# Antibody recognition of a polar, arginine-bearing loop surface on a bacterial MobA protein

## The target and its site

The target was molybdopterin-guanine dinucleotide biosynthesis protein A (MobA) from Brevibacterium, possibly a single domain of it. MobA enzymes attach a guanine nucleotide to the molybdenum cofactor.

Target sequence: MTLKAVILTGGRSRRFGGVHKPGVAVGGVSVLARAVSAVRALDPAAEVWVAGPLDGLDTAARPTVRPVVESPPFAGPLAGLAAAVAAMAPAQDSQPSTADARGSTVLVLAGDVPFLDPADLARLVDASARSDSPSGCTDASGRFQPLFAAWPEQQLRERLQDIGDVENKPVRLLWDGVEPVLAPVSPASTEDFDTPEDYRRITGSSSPSQS

The binder was an antibody Fv, a paired heavy-chain and light-chain variable domain, numbered sequentially along each chain.

Starting antibody sequence: VH: DVQLQESGPSLVKPSQTLSLTCSVTGDNDEWIAWSWIRKFPGNRLEYMGFVLFNNVKVYNPSLKSRISITRDTSKNQYYLDLNSVTTEDTATYYCANGGLEYWGQGTLVTVSA VL: DIVLTQSPATLSVTPGNSVSLSCRASQSVGNNLHWYQQKSHESPRLLIKYASISLSGIPSRFSGSGSGTDFTLSINSVETEDFGMYFCQQDGALIATFGGGTKLEIK

Structure prediction before any mutation:
């Protein structure tokens, strides 16, 4: 089985206080770089696609990922995902590897989760592979995480083809009519940072002790 | 501020269908799963199942042949139907969000001839 | 099915004293174990998520610990408003299960 990942860095919530979240450093390492590292900890050979800005990856790291130029620009996260999946198919006819005949799995990841746990990624990939279905999860409040999931590559491609026009369309379209197999994940893998208090908490502010 | 309210009959006859409504007011995230839970006499809690944002349903296997959980997104309402009830289905029924953080007040349903 | 066994079934305590409530899972749930308080004629109130994380507005005298199969809810210096039922709940599996509860009552 081949592992691929799409990290979406151009999302609507990437800014707070004028800051692009995937480029934010946490303990000296950007959120984007941490996400790439989490995927590579699961599978060092994983192909990693970044749909959106590469802020947070230094010059040495940028060649290790595959950037995606969405068309048209600013078309939203679903368009970024579609562009990444299209780029996974070579421009000319290529034979799939026989070692990958069981199919490829694509991790679909938001770019603003600072502490992705490779064990949770493994749970998503395993659930998808065992069920031959998309896998997903809910966060602590029971909120489905539409951009923290694993898909069989062919099914993801077919879903995006069925949608057709992805420009400025809601992410919900990806999941309409799709029955995900749910995997348990830790809260670390579903927590983004949306407020200055969240930012202080994750960058090393002392733990809040007042309620 | 999310609020949940159960409504429906307080008395149902054996062999009939128990039907309850959960009405949700406040900030309602489209991605939230909605759950039903019941509490039997004697303080035993049973998780009944949930409905996901896209109408995918997951049911407690002990109930799967009798239970239906559905949603009407336009009304912010979620429904429980439990078929072929017996007196052992007498319980207080709660709706809650998927994380079980916000619960309705509960409604006692008695199954009696 | 993951069975949660709570002990003791009833705990009588004088206000001001501290207590510990136990929840044991039949198989590992990692940290996917949560604690609720339910007073008479009220809905369950979530106190602790993920074994040890207190929700906003929960008094600091409540704390949780444990992982895997063995979990503890501690109440330091019990107050009269703390009497009632306490349930543990797991969601390490897709269908949640609850413990049988511990009744905390005045001695």
């Amino acid at each position: 089985m081949t592992l691929k990942a799409v990290i979406l860095t151009g999302g609507r919530s990437r800014r707070f206080g004028g800051v692009h979240k995937p480029g934010v450093a946490v303990g000296g390492v950007s959120v984007l770089a941490r996400a790439v590292s989490a995927v590579r900890a699961l599978d060092p050979a994983a192909e990693v696609w970044v749909a959106g800005p590469l802020d947070g990856l230094d010059t040495a790291a940028r060649p290790t990922v595959r950037p995606v130029v969405e068309s048209p620009p600013f078309a939203g996260p679903l368009a970024g995902l579609a562009a990444a999946v299209a780029a996974m198919a070579p421009a000319q006819d290529s034979q799939p590897s026989t070692a990958d005949a069981r199919g490829s799995t694509v991790l679909v990841l938001a770019g603003d989760v600072p502490f992705l746990d490779p064990a949770d990624l493994a749970r998503l990939v395993d659930a998808s592979a065992r069920s031959d279905s998309p896998s997903g999860c809910t966060d602590a409040s029971g909120r489905f995480q539409p951009l923290f999931a694993a898909w069989p590559e062919q099914q993801l491609r077919e879903r995006l083809q069925d949608i057709g026009d992805v420009e400025n369309k809601p992410v919900r379209l990806l999941w309409d009519g799709v029955e995900p197999v749910l995997a348990p994940v830790s809260p670390a893998s579903t927590e983004d940072f949306d407020t200055p208090e969240d930012y202080r908490r994750i960058t090393g502010s002392s733990s809040p002790s007042q309620s | 501020d999310v609020q949940l309210q159960e409504s429906g009959p307080s008395l149902v006859k054996p062999s009939q269908t128990l039907s309850l409504t959960c009405s949700v007011t406040g900030d309602n995230d489209e991605w939230i799963a909605w759950s039903w839970i019941r509490k039997f006499p004697g303080n035993r809690l049973e998780y009944m199942g949930f409905v996901l944002f896209n109408n995918v349903k997951v049911y407690n296997p002990s109930l799967k042949s009798r239970i239906s959980i559905t949603r009407d997104t336009s009304k912010n309402q979620y429904y429980l139907d439990l078929n072929s009830v017996t007196t052992e289905d007498t319980a207080t029924y709660y709706c809650a969000n998927g994380g079980l953080e916000y619960w309705g007040q509960g409604t006692l349903v008695t199954v009696s001839a | 099915d993951i069975v949660l066994t709570q002990s003791p079934a009833t705990l009588s305590v004088t206000p001001g004293n501290s207590v510990s409530l136990s929840c044991r899972a039949s198989q590992s749930v990692g940290n996917n174990l949560h604690w609720y308080q339910q007073k008479s004629h009220e809905s369950p109130r979530l106190l602790i998520k993920y074994a040890s994380i207190s929700l906003s507005g929960i008094p600091s005298r409540f704390s949780g610990s444990g992982s895997g199969t063995d979990f503890t809810l501690s109440i330091n210096s019990v107050e009269t408003e703390d009497f009632g039922m306490y349930f543990c709940q797991q969601d390490g599996a897709l269908i949640a299960t609850f413990g049988g509860g511990t009744k905390l009552e005045i001695k």

Every structure and outcome described here is a computed prediction; none was measured in an experiment.

The site combined two stretches of the target. One was a loop from A140 to P146, containing R143 and F144. The other ran from R172 and W175 through V178, E179 and P180 to L182 and P187. In the starting model, heavy-chain D29 and E30 formed salt bridges with target R143 and R172. Heavy-chain W31 packed against R143, F144, P146 and R172, and heavy-chain F53 against F144, R172 and W175. The light chain sat at the edge, near A140, L182 and P187. Each variant below was compared with the baseline, the best design so far.

## CDR-H2 over L182 and W175

The first variant carried two heavy-chain mutations, F to L at position 50 and N to S at position 54. F50 packed on target L182, while the N54 side chain hydrogen-bonded to the backbone of W175 and V178. Together the mutations were predicted to be neutral, and the baseline stayed. L50 had no steady target contact and S54 only grazed R172, but heavy-chain L52 and F53 picked up packing on F144 and P180, which may have offset the losses.

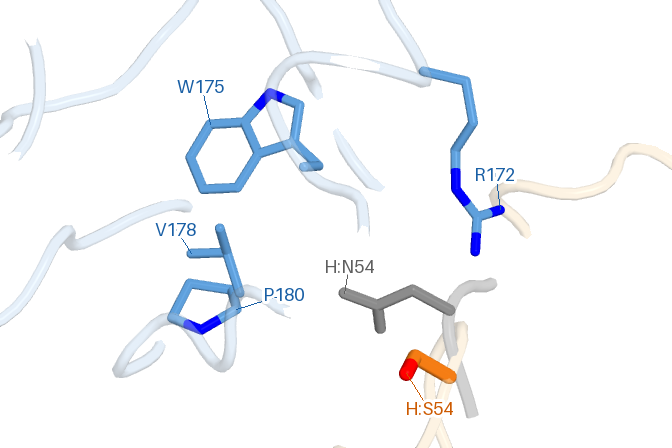
Heavy-chain N to S at position 54 near target R172, W175, V178 and P180, with the old side chain gray, the new one orange and target residues blue. Each close-up shows one of several predicted models, with close polar atoms joined by dashes; only those that persist from model to model count as bonds in the text.

## The centre of CDR-H1 and the H3 glycines

The next variant combined I to V at heavy-chain position 32, F to S at 50 and G to F at 98. I32 packed on target S141 and R143, F50 on L182, and G98, in CDR-H3, lay lightly against S141 and G142. Predicted affinity decreased sharply, and the baseline was kept. The model did not settle on a reliable placement, so no new contacts can be read. The loss of an aromatic ring at 50 and the bulk added at 98 are both plausible causes, but they were not separated.

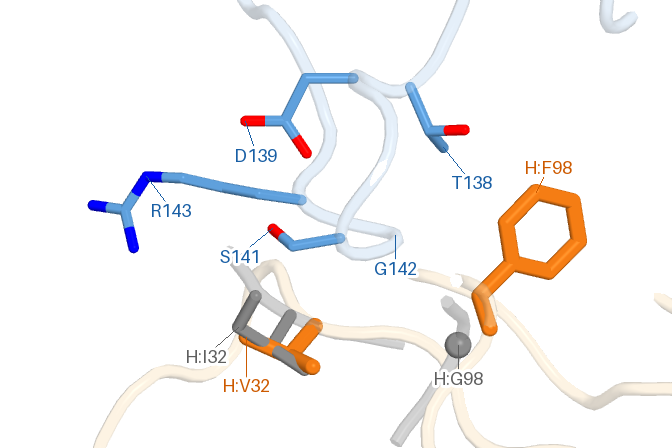
Heavy-chain I to V at position 32 and G to F at position 98 near target T138, D139, S141, G142 and R143.

Position 32 was then changed alone, from I to R, replacing the apolar side chain that packed on S141 and R143. Computed binding went down by a large margin, leaving the baseline as it was. R32 hydrogen-bonded to S141, and neighbouring W31 gained packing on W175. These contacts do not explain so large a drop.

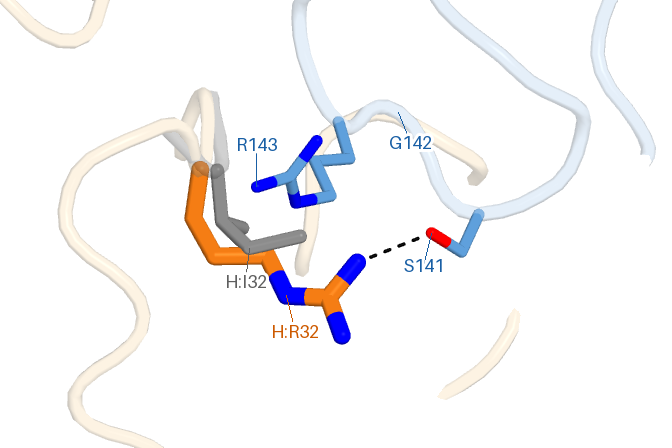
Heavy-chain I to R at position 32 near target S141, G142 and R143.

## CDR-H2 and the light-chain edge

One variant paired L to P at heavy-chain position 52 with Y to R at light-chain position 50. L52 packed on target P180, and light-chain Y50 on A140 and P187. The pair was predicted to be strongly deleterious and was not carried forward. No dependable pose emerged. R at light-chain 50 gives up an aromatic ring that rested on small, apolar target residues, a likely cost, although the proline in CDR-H2 could equally be responsible.

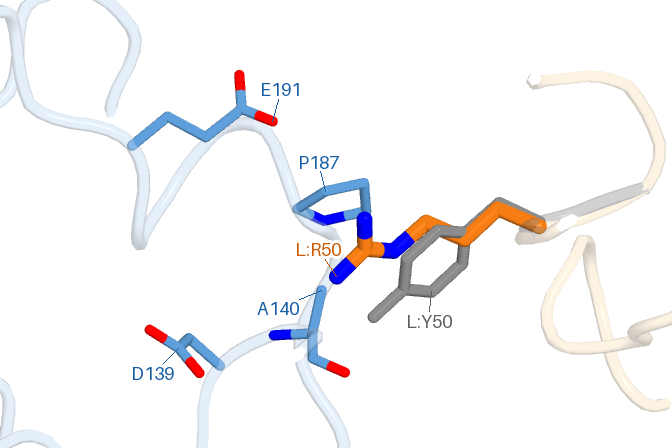
Light-chain Y to R at position 50 near target D139, A140, P187 and E191, with the variant laid onto the earlier design's pose.

Another variant joined A to S at heavy-chain position 33, L to I at heavy-chain 52 and G to P at light-chain 92. A33 made a backbone-to-backbone hydrogen bond with target G142, L52 packed on P180, and light-chain G92 lay loosely near P184. Predicted binding was stronger, and all three mutations entered the baseline. S33 kept the backbone bond and added a side-chain hydrogen bond to the backbone of G142, while I52 packed on F144 and L182. The added hydroxyl probably helped, but the three contributions cannot be divided.

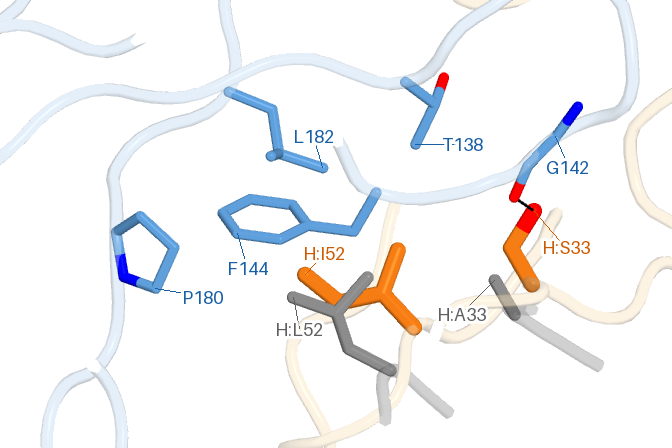
Heavy-chain L to I at position 52 and A to S at position 33 near target T138, G142, F144, P180 and L182.

## CDR-H1, F53 and the turn of CDR-H3

Three heavy-chain mutations came next: I to N at position 32, F to E at 53 and G to Q at 98. In this baseline I32 packed on target R143, F53 on F144, R172 and W175, and G98 skimmed S141 and G142. Predicted affinity fell steeply, so the baseline stood. The modelled complex was too uncertain to yield contacts. E might be expected to attract R172, but it cannot replace aromatic packing against F144 and W175, which may be part of the loss.

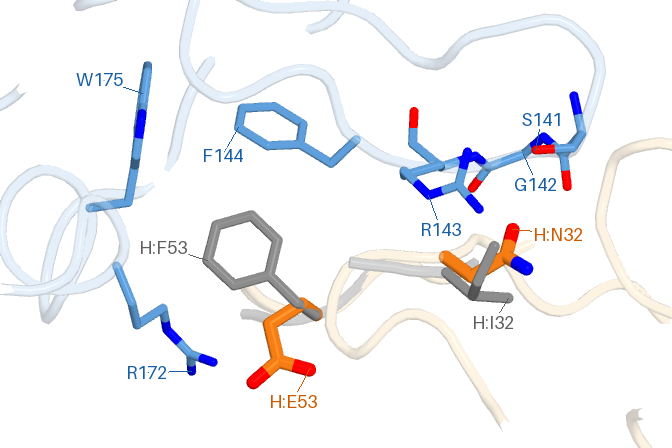
Heavy-chain F to E at position 53 and I to N at position 32 near target S141, G142, R143, F144, R172 and W175, with the variant laid onto the earlier design's pose.

A single mutation, G to A at heavy-chain position 99, tested the CDR-H3 residue whose backbone hydrogen-bonded to the backbone of target S141. Predicted binding was weaker, and G99 was retained. A99 kept that bond and packed on S141, but heavy-chain N97 lost its side-chain hydrogen bond to the S141 backbone. Even one methyl group may crowd this close contact.

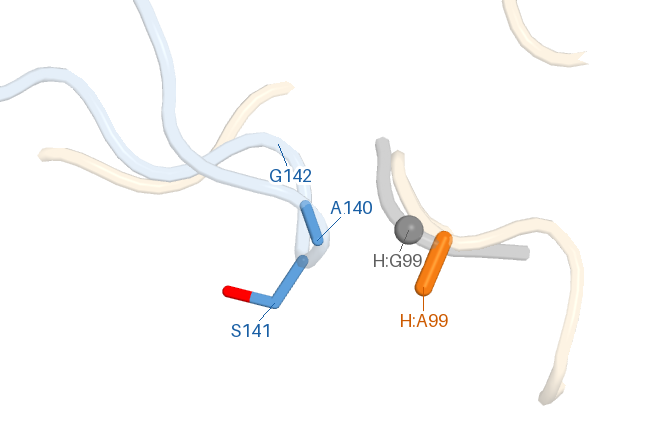
Heavy-chain G to A at position 99 near target A140, S141 and G142.

## The periphery: CDR-L1 and the end of CDR-H2

At light-chain position 32, N was changed to E. N32 had only a marginal contact with target P187. The mutation was predicted to be neutral, with no change to the baseline. E32 packed on P187, an apolar partner that offers a charged group little.

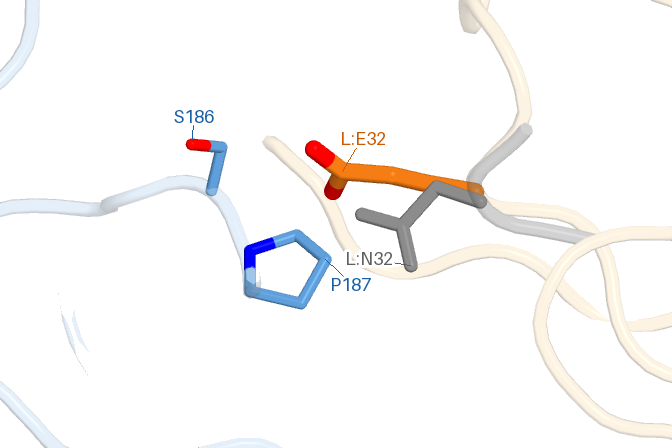
Light-chain N to E at position 32 near target S186 and P187.

K to A at heavy-chain position 57 altered a residue with no steady target contact. Computed binding nevertheless went up, and A57 joined the baseline. A57 also touched nothing steadily. Nearby V58 gained packing on L182, while N97 lost its hydrogen bond to the S141 backbone. The contacts do not clearly account for the gain.

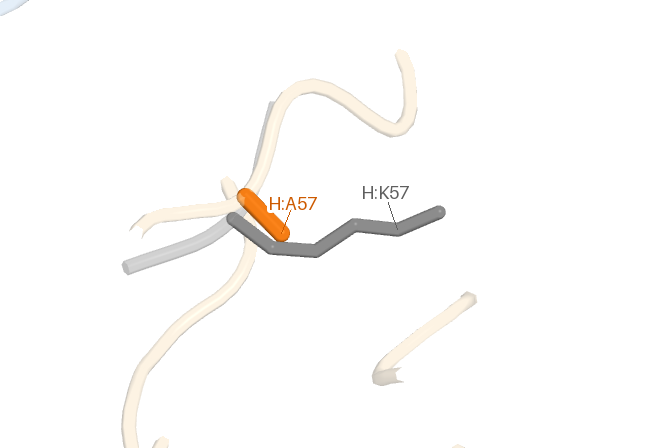
Heavy-chain K to A at position 57, where no target residue is close enough to be drawn.

## CDR-H3 against S141 and its neighbours

The following variant held I to P at heavy-chain position 32, G to T at heavy-chain 98 and L to V at light-chain 94. I32 packed on target R143, G98 brushed S141 and G142, and light-chain L94 packed on L182, A183 and P184. The combination was predicted to be far weaker, and the baseline did not change. The antibody moved to a different pose, with P32 and T98 on A129 and V94 on P184 alone. Which mutation displaced it is unknown.

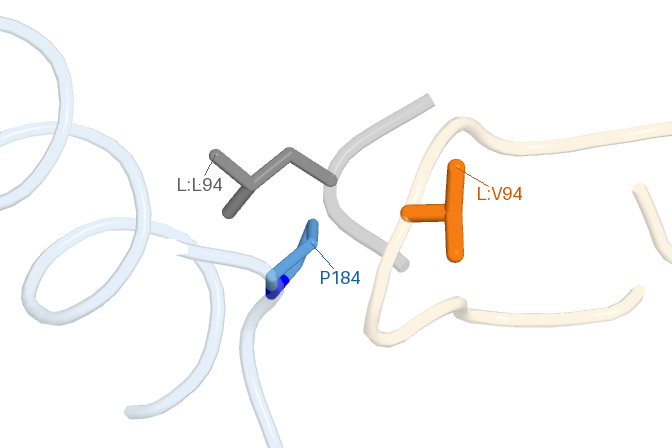
Light-chain L to V at position 94 near target P184, with the old binder laid onto the new pose.

Two heavy-chain mutations, V to L at position 58 and G to D at 99, were then combined. V58 packed on target L182, and G99 held its backbone bond to S141. Predicted affinity dropped heavily, and neither mutation was adopted. L58 lost steady contact, and D99 packed on S141 without the backbone bond. The larger, charged side chain at 99 is a plausible cause, though L58 may have contributed.

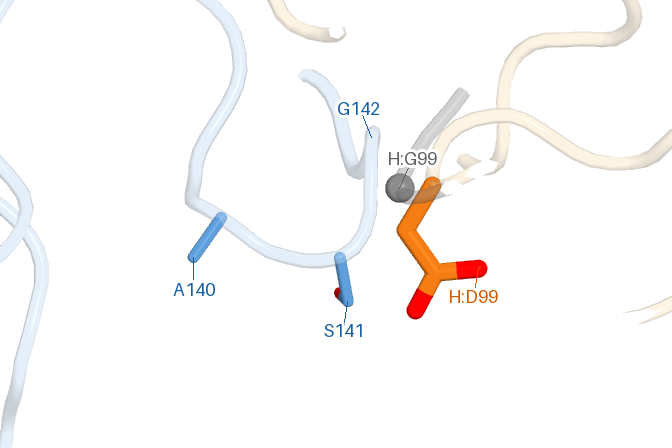
Heavy-chain G to D at position 99 near target A140, S141 and G142.

Another heavy-chain pair was N to H at position 54 and G to P at 98. The N54 side chain hydrogen-bonded to the backbone of target V178, and G98 lay lightly on S141 and G142. The pair was predicted to be deleterious, and the baseline held. H54 bonded to the backbone of W175 and G177, and P98 packed on G142. However, G99 exchanged its backbone bond to S141 for one to A140, and F53 no longer packed on R172. The new contacts evidently did not compensate in the model, and the two mutations were not separated.

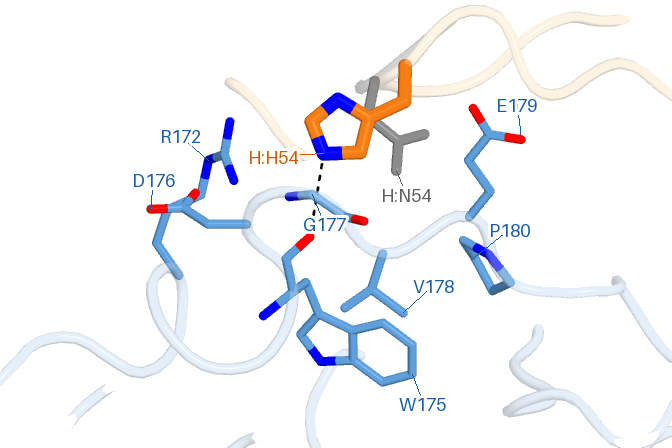
Heavy-chain N to H at position 54 near target R172, W175, D176, G177, V178, E179 and P180.

## The aromatic pair, position 32 and outer CDR-H2

W to I at heavy-chain position 31 was tested with F to E at 53. W31 packed on target R143, F144, P146 and R172 and shared a backbone-to-backbone hydrogen bond with F144; F53 packed on F144, R172 and W175. Predicted binding was much weaker, and both aromatic residues stayed. The variant gave no trustworthy pose. Losing two broad aromatic surfaces at once is the likely reason.

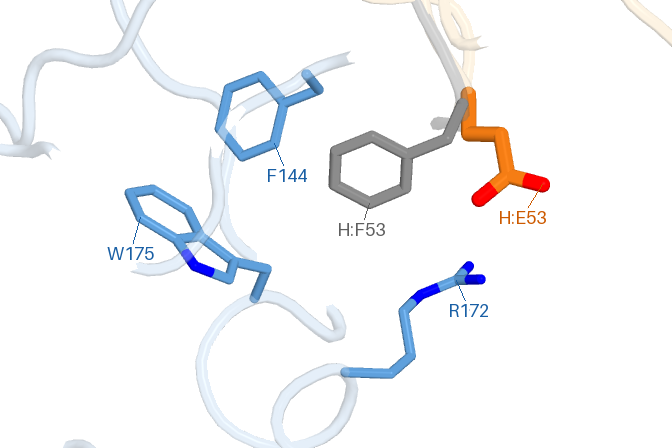
Heavy-chain F to E at position 53 near target F144, R172 and W175, with the variant laid onto the earlier design's pose.

I to R at heavy-chain position 32 was modelled again, this time in the updated baseline and with A to G at light-chain 93. I32 packed on target R143, and light-chain A93 sat loosely by P184. Predicted affinity increased, and both mutations were carried forward. R32 hydrogen-bonded to S141, W31 and F53 gained packing on W175 and P180, and N54 gained a hydrogen bond to the W175 backbone. Since R32 alone was strongly unfavorable in the starting design, either the changed background or G93 may matter; the models do not show which.

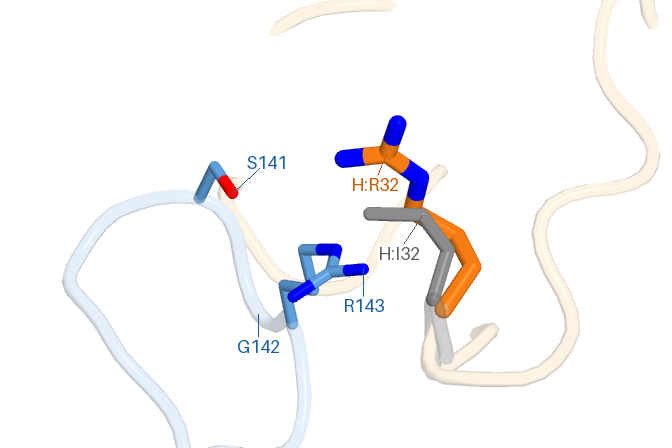
Heavy-chain I to R at position 32 near target S141, G142 and R143.

Finally, V to Y at heavy-chain position 58 replaced a side chain that packed on target L182. The mutation was predicted to be neutral, and V58 remained. Y58 kept that packing and added a side-chain hydrogen bond to the P180 backbone, but W31 lost its packing on W175 and I52 its packing on L182. Gains and losses may have balanced.

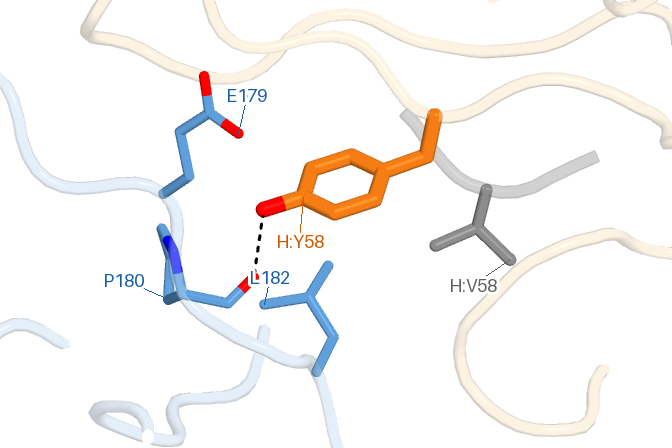
Heavy-chain V to Y at position 58 near target E179, P180 and L182.

## The best design

The best design carried heavy-chain I32R, A33S, L52I and K57A with light-chain G92P and A93G. Its predicted affinity was far higher than that of the starting antibody, with a confident modelled interface.

Best antibody sequence: VH: DVQLQESGPSLVKPSQTLSLTCSVTGDNDEWRSWSWIRKFPGNRLEYMGFVIFNNVAVYNPSLKSRISITRDTSKNQYYLDLNSVTTEDTATYYCANGGLEYWGQGTLVTVSA VL: DIVLTQSPATLSVTPGNSVSLSCRASQSVGNNLHWYQQKSHESPRLLIKYASISLSGIPSRFSGSGSGTDFTLSINSVETEDFGMYFCQQDPGLIATFGGGTKLEIK

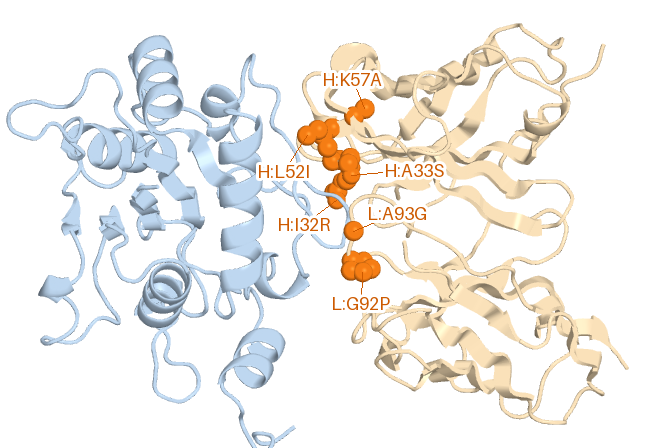
The whole final complex, with the target pale blue, the binder pale orange and the side chains that differ from the start shown as orange spheres.

## What this target wants from a binder

The predictions favor large aromatic side chains at heavy-chain 31 and 53, where W and F cover target F144, R172 and W175. Both variants with E at 53 did badly, though never with that mutation alone. Heavy-chain D29 and E30 suit R143 and R172 by charge, but neither was varied.

CDR-H3 appears to need small residues against S141. At position 99, A alone weakened predicted binding, and D did so in combination. At 98, F, Q, T and P all appeared in losing variants, always with other mutations, so avoiding bulk there is a reasonable but unproven rule.

In CDR-H2, a branched apolar residue at 52 is favored over P, and an apolar residue at 50 over S, again from combinations. N at 54 offers useful polar contacts to the target backbone, but S in its place was tolerated alongside L50. A at 57 helped on its own without touching the target, while V and Y at 58 were equivalent.

Position 33 favors a small residue, with S able to reach the G142 backbone. Position 32 depends on context: R failed in the starting design, then succeeded in the improved one beside light-chain G93. On the light chain, the models support keeping Y50 and L94 against the apolar edge, though the replacements tried there were never isolated.